The target was a small secreted protein, and the binder was a nanobody, numbered sequentially along its chain.

Target sequence: MKATSILAGILASSAAAMPAHTIQPDQVLETSAEFAAQFNPAPVPRWTVHEARRACAQDDSLCTWRFLMDTHVAATTDVTFVVRGPGASRNSGEAQNVGDFTFTSGYDAAGFTTFAAVDNRRGLIAFPAYSDADVADGRVAGDRDYDVYYVRS

Starting nanobody: QVQLQESGGGLVQAGGSLRLSCAASGRTSGLFLMAWFRQTPGKEREFVAAIMVDLGITLYADSVKGRLTISRGNAKNTVSLQMNVLKPDDTAVYYCAASNGFLLRGYDYWGQGTQVTVSS

Modelled complex:
């Protein structure tokens, strides 16, 4: 990572280690945690999102997210969440109810999607987040754990 | 693609109340967050309050909790900031902001601002 002055020619040919449009997985989680810090933590198990993936229509008119929401205290919820275009891959998703949950999403120009996942029965919220790289070309993201908060801040 | 218009600023005596409004127009279907920021001359712009448009969930800076309230307005794609028990320190230009995403610092759209002046 030290594209140091020692090898200026190599730095020029190799370019920066991370392009501005590419967000690393830990950077996405750190950004989501910064937003979530505005909420009060709840004394419950972290939620796990399993097998998150996204498929977008070729004309970017529609993107469909699929994942399993696992609270570890109830049956998992099999989520289908749709974002509509134009420009669906870079757009926000309107609120959609799935089981006990309501989901919305926002897209940040830094290249990631963050969900607000609300458990309506318990008044709890978490903020799953995925970079464009996490879901590129039908990629299935690995399990991610998210801290859980009370809906009211 | 989204235009934001603030209104409701003005002069008010300390202890008084004021209600700001912000109307969004244009391609508003993708908006996730709407927020208020404020700025005094010579200082950095500071976060005041935000609302997740579809969920109605609100966030506040510690400095304004209990006195300022953000809510969805009467008209579609409108948010309001109710400002109670105003102090001279609340004097600032108040900006409406909106975003398709979650980053409080990375709002995509900004209004022109409305002046609030609180006299002692």

All structures and outcomes here were computed predictions, not measurements.

## Mutant 1

Leu55 to Met with Thr58 to Ile, both in CDR2, produced weaker predicted binding than the starting design, which remained the baseline. Met55 reached beyond the target's Thr104 to Thr102, Phe103, Ala116 and Val118, while Ile58 lost a faint contact with target Ser153. The wider packing brought no net benefit.

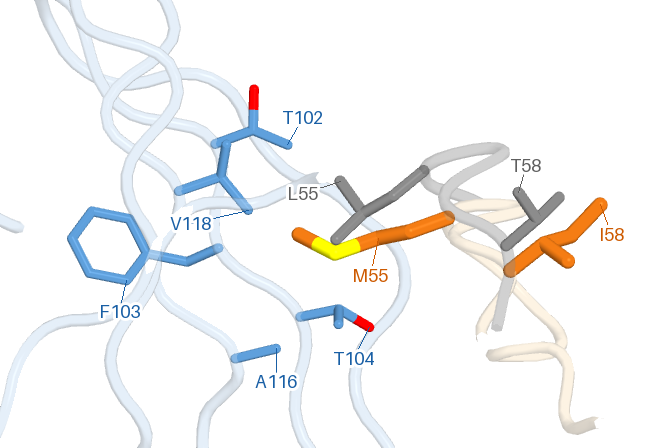
Leu55 to Met and Thr58 to Ile, with old side chains gray, new ones orange and target residues, including Thr102, Thr104 and Val118, blue. Each close-up shows one of several predicted models, with close polar atoms joined by dashes; the discussion ignores those that don't recur across predictions.

## Mutant 2

After Phe32 to Tyr in CDR1 and Phe102 to Ile in CDR3, the nanobody was predicted to bind tighter. Tyr32 stayed against the target's Ser105 and Gly106, adding Thr104 and a hydrogen bond to the Ala116 backbone. The smaller Ile102 retained target Phe35, Thr114 and Phe127 but released Phe115 and Ala116. Both substitutions entered the baseline.

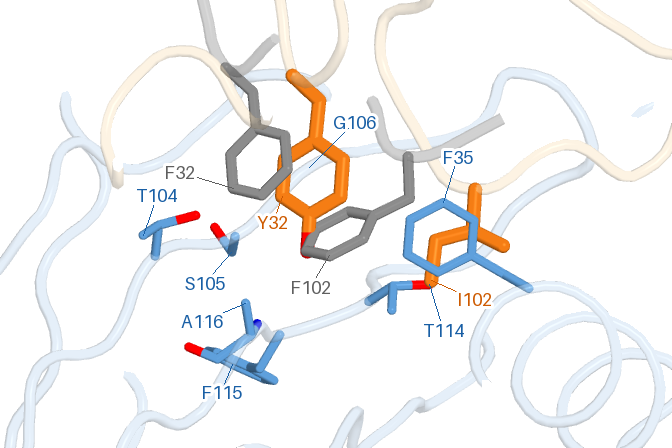
Phe32 to Tyr and Phe102 to Ile, with target Phe35, Ser105, Thr114 and Ala116.

## Mutant 3

Predicted binding after Leu33 to Phe in CDR1 and Asp54 to Leu in CDR2 was weaker. Phe33 reached target Phe39 as well as Phe35, but nonpolar Leu54 gave up the hydrogen bond to the target's Ala95 backbone. Backbone bonds from binder Gly30 and Asn100 to target Ser92 and Tyr107, respectively, also disappeared. Neither substitution was kept.

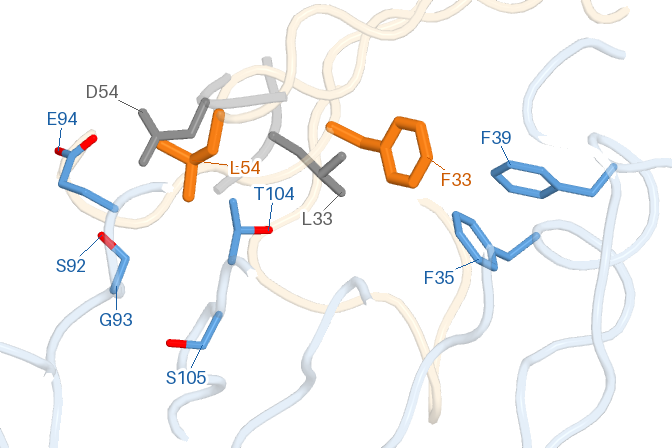
Leu33 to Phe and Asp54 to Leu, with target Phe35, Phe39, Glu94 and Thr104.

## Mutant 4

In this binder, Asp54 to Gln boosted predicted binding and joined the baseline. Aspartate had contacted the target's Ala95 and Thr104, whereas glutamine lay against Glu94. Removing a negative charge near that acidic residue, while staying polar, may have helped.

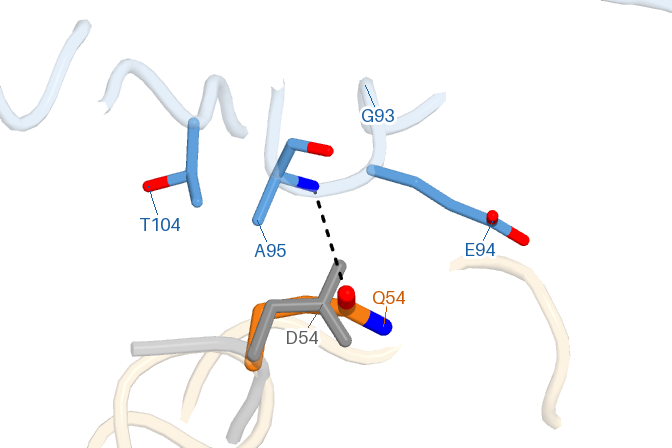
Asp54 to Gln, with target Glu94, Ala95 and Thr104.

## Mutant 5

Computed against the baseline, Leu104 to Ile in CDR3 was negative for binding and was dropped. Isoleucine kept target Thr31 and added Phe112, but the nanobody shifted on the target. Branching nearer the backbone may have disturbed the loop.

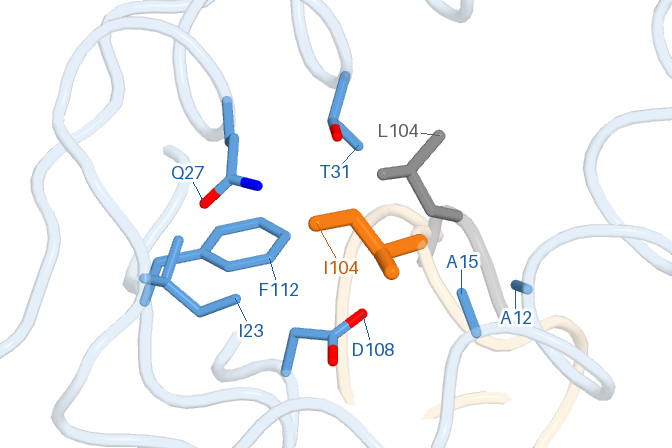
Leu104 to Ile, with the old binder overlaid on the new pose, and target Thr31 and Phe112.

## Mutant 6

Thr58 to Tyr produced weaker modelled binding, so the baseline stood. Both side chains only grazed target Ser153, suggesting an indirect effect. The pose moved, separating binder Tyr32 from target Gly106, binder Gln54 from target Glu94, and binder Ile57 from target Phe39.

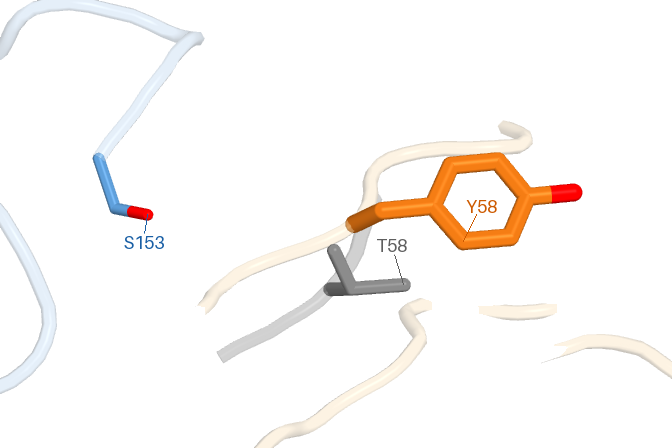
Thr58 to Tyr, with target Ser153.

## Mutant 7

After Leu55 to Tyr and Leu104 to Asn, the nanobody was expected to bind far more loosely. Tyr55 spread from target Thr104 onto Thr102 and Val118, while Asn104 left target Thr31 as the binder repositioned. Extra bulk at 55 or lost hydrophobic packing at 104 could have been responsible. Both were discarded.

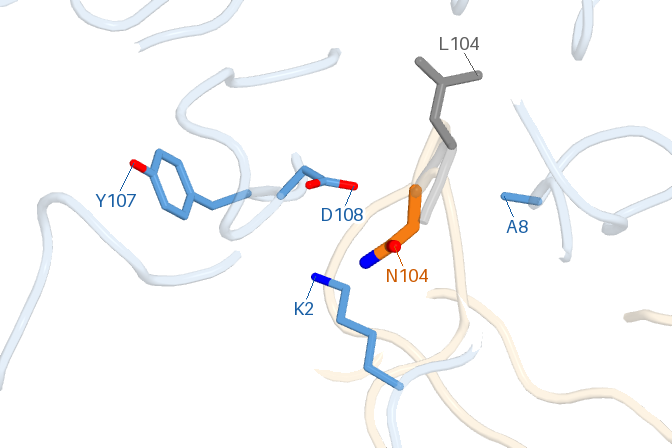
Leu104 to Asn, with the old binder overlaid on the new pose, and target Tyr107 and Asp108.

## Mutant 8

Computed binding after Gly30 to Asn in CDR1 and Leu103 to Ile in CDR3 was weaker. Asn30 added hydrogen bonds to the target's Asn91 and Ser92, but Ile103 lost light contacts with target Thr31 and Asp108, and the pose changed. The baseline stayed as it was.

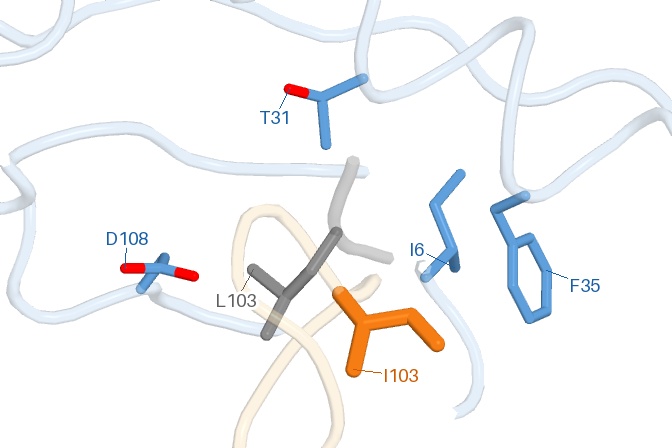
Leu103 to Ile, with target Thr31, Phe35 and Asp108.

## Mutant 9

Together, Gly30 to Ala and Leu33 to Tyr greatly reduced predicted binding and were rejected. Ala30 preserved the backbone bond to target Ser92, and Tyr33 still met target Phe35, although binder Leu59 lost that ring in the altered pose. These modest contact changes did not explain so large a decline.

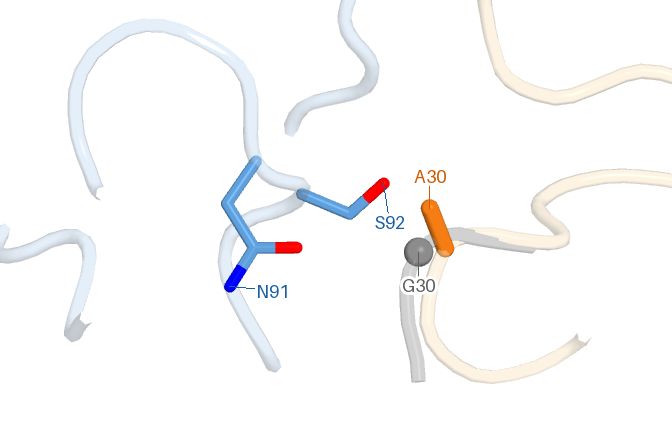
Gly30 to Ala, with target Asn91 and Ser92.

## Mutant 10

Against the baseline, Thr58 to Ser with Leu104 to Ile was computed to be unfavorable for binding. Ser58 only brushed the target's Arg152 and Ser153, and Ile104 lost target Thr31 as the binder moved. The result agreed with the earlier test of Ile104 alone, and neither substitution was retained.

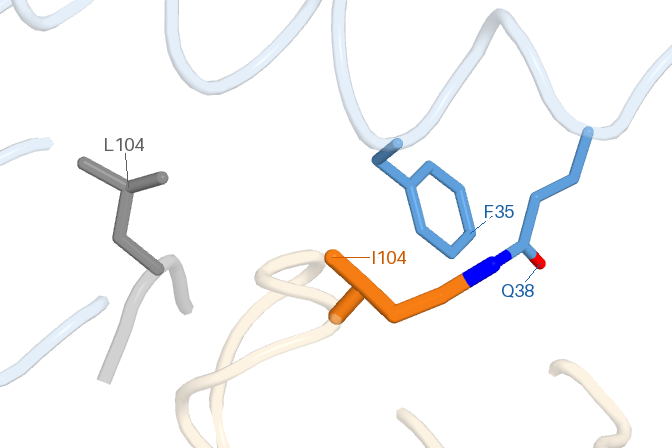
Leu104 to Ile, with the old binder overlaid on the new pose, and target Phe35 and Gln38.

## Mutant 11

Reverting Ile102 to Phe produced weaker predicted binding. The ring regained the target's Phe115 and Ala116, but the pose shifted and binder Met52 lost target Phe127. This isolated a benefit of isoleucine alongside Tyr32, perhaps because two rings crowded each other near target Ala116. Ile102 stayed.

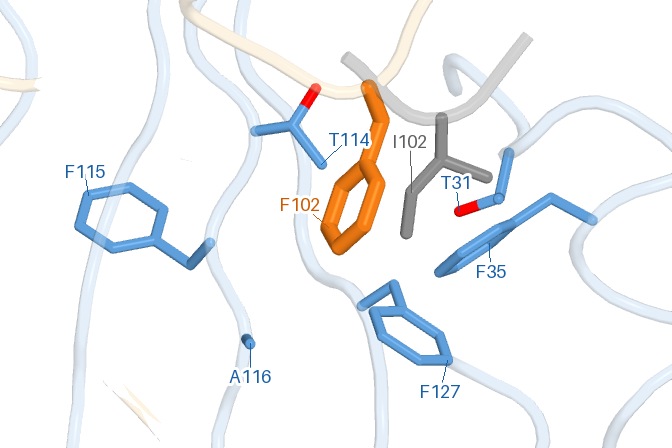
Ile102 to Phe, with target Phe35, Phe115, Ala116 and Phe127.

## Mutant 12

After Thr58 to Asn, the nanobody was predicted to bind more loosely, so threonine remained. The faint contact with target Ser153 vanished, the binder moved, and its Tyr32 lost the bond to target Ala116. Threonine, which favors extended backbones, may have supported the shape of CDR2.

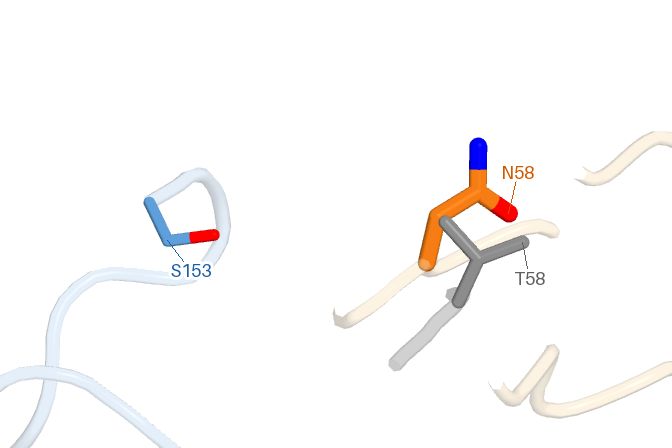
Thr58 to Asn, with target Ser153.

## Mutant 13

Modelled binding after Tyr32 to Phe and, in CDR2, Met52 to Leu was stronger, making this the baseline. Phe32 replaced the hydroxyl's bond to target Ala116 with packing, and Leu52 met target Phe127 as methionine had. Binder Ile102 left Phe127 but gained target Thr31 and a backbone hydrogen bond to Asp108. Neither substitution could be credited alone, though the hydroxyl appeared dispensable.

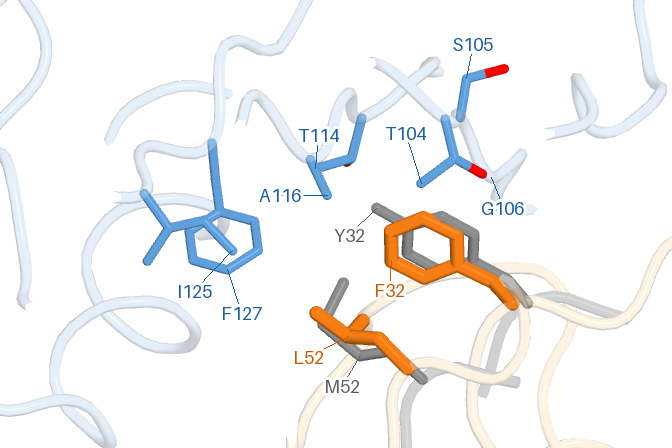
Tyr32 to Phe and Met52 to Leu, with target Thr104, Ser105, Ala116 and Phe127.

## Mutant 14

In this binder, Phe32 to Asn sharply reduced predicted binding and was discarded. The ring had covered the target's Thr104, Ser105, Gly106 and Ala116. Asparagine instead hydrogen-bonded to target Ser92 and the Ser105 backbone in a shifted pose. Those bonds apparently could not replace a broad ring lying where the target's glycine left room.

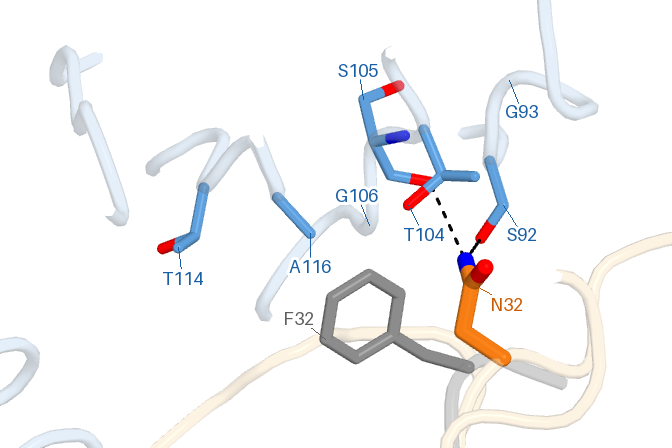
Phe32 to Asn, with target Ser92, Ser105, Gly106 and Ala116.

## Mutant 15

Computed against the baseline, Ile57 to Arg in CDR2 with Leu103 to Asn was negative for binding. Arg57 hydrogen-bonded to target Asn120 and the Arg152 backbone but left Phe39. Asn103 bonded to target Thr114 but lost Asp108, as did binder Ile102 when the pose moved. The new polar contacts seemingly did not repay these losses, and the pair was dropped.

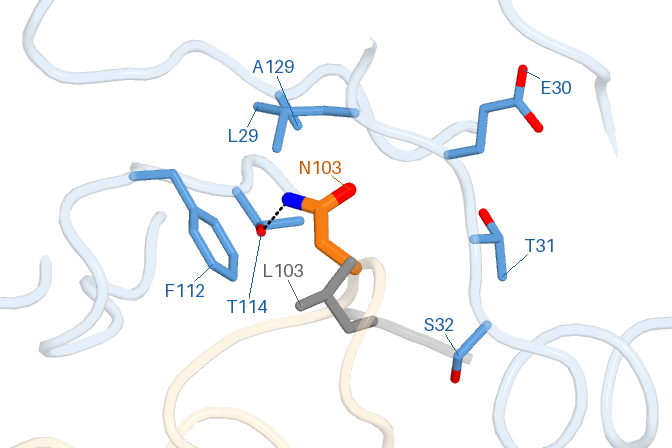
Leu103 to Asn, with the old binder overlaid on the new pose, and target Leu29, Phe112 and Thr114.

## Mutant 16

Leu33 to Ile produced essentially unaltered predicted binding. Both isomers rested on target Phe35, which binder Leu103 also reached after a shift in pose. Either aliphatic shape seemed adequate, and the baseline kept leucine.

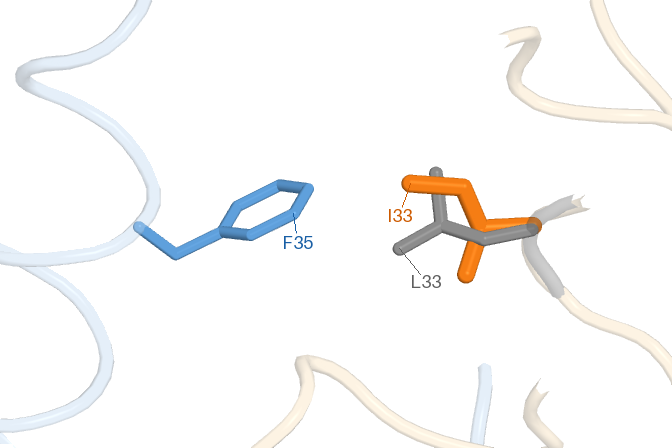
Leu33 to Ile, with the old binder overlaid on the new pose, and target Phe35.

## Final design

Mutant 13 was the overall best, with far stronger predicted binding than the start. It carried Met52 to Leu, Asp54 to Gln and Phe102 to Ile.

Final sequence: QVQLQESGGGLVQAGGSLRLSCAASGRTSGLFLMAWFRQTPGKEREFVAAILVQLGITLYADSVKGRLTISRGNAKNTVSLQMNVLKPDDTAVYYCAASNGILLRGYDYWGQGTQVTVSS

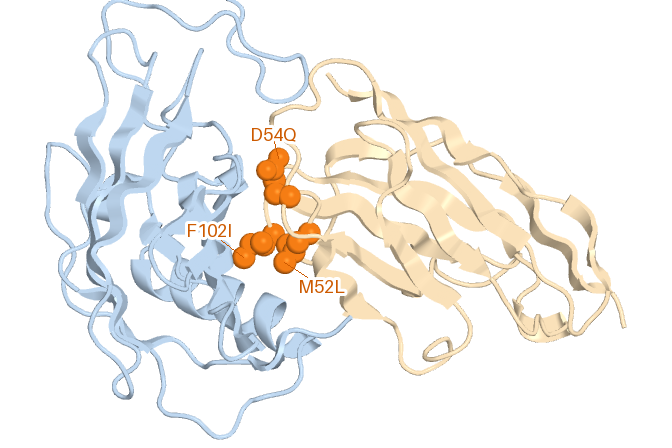
The final complex, with the target pale blue, the binder pale orange and side chains differing from the start as orange spheres.

## What the target favored

The predictions favored a largely hydrophobic interface edged by hydrogen bonds. An aromatic ring at binder position 32 covered the target strand around Gly106, and isoleucine at 102 fitted against target Phe35, Phe112 and Thr114. Aliphatic side chains at binder positions 33, 57 and 59 met the target's Phe35 and Phe39 patch, while leucines at 52 and 55 met its Phe127 and Thr104, respectively. Neutral, polar glutamine was preferred to aspartate at 54, beside target Glu94. The binder's backbone bonded to target Ser92 through Gly30, to Tyr107 through Asn100, and to Asp108 through Ile102 and Leu103.

The predictions disfavored a small polar residue at binder position 32, phenylalanine at 102 alongside Tyr32, and every tested replacement of Thr58 or Leu104. Rings at 33, larger residues at 55, and changes at 30, 57 or 103 also fared poorly, though only in pairs, leaving individual blame uncertain. Overall, the predictions favored preserving the pose and its backbone bonds over adding contacts at their expense.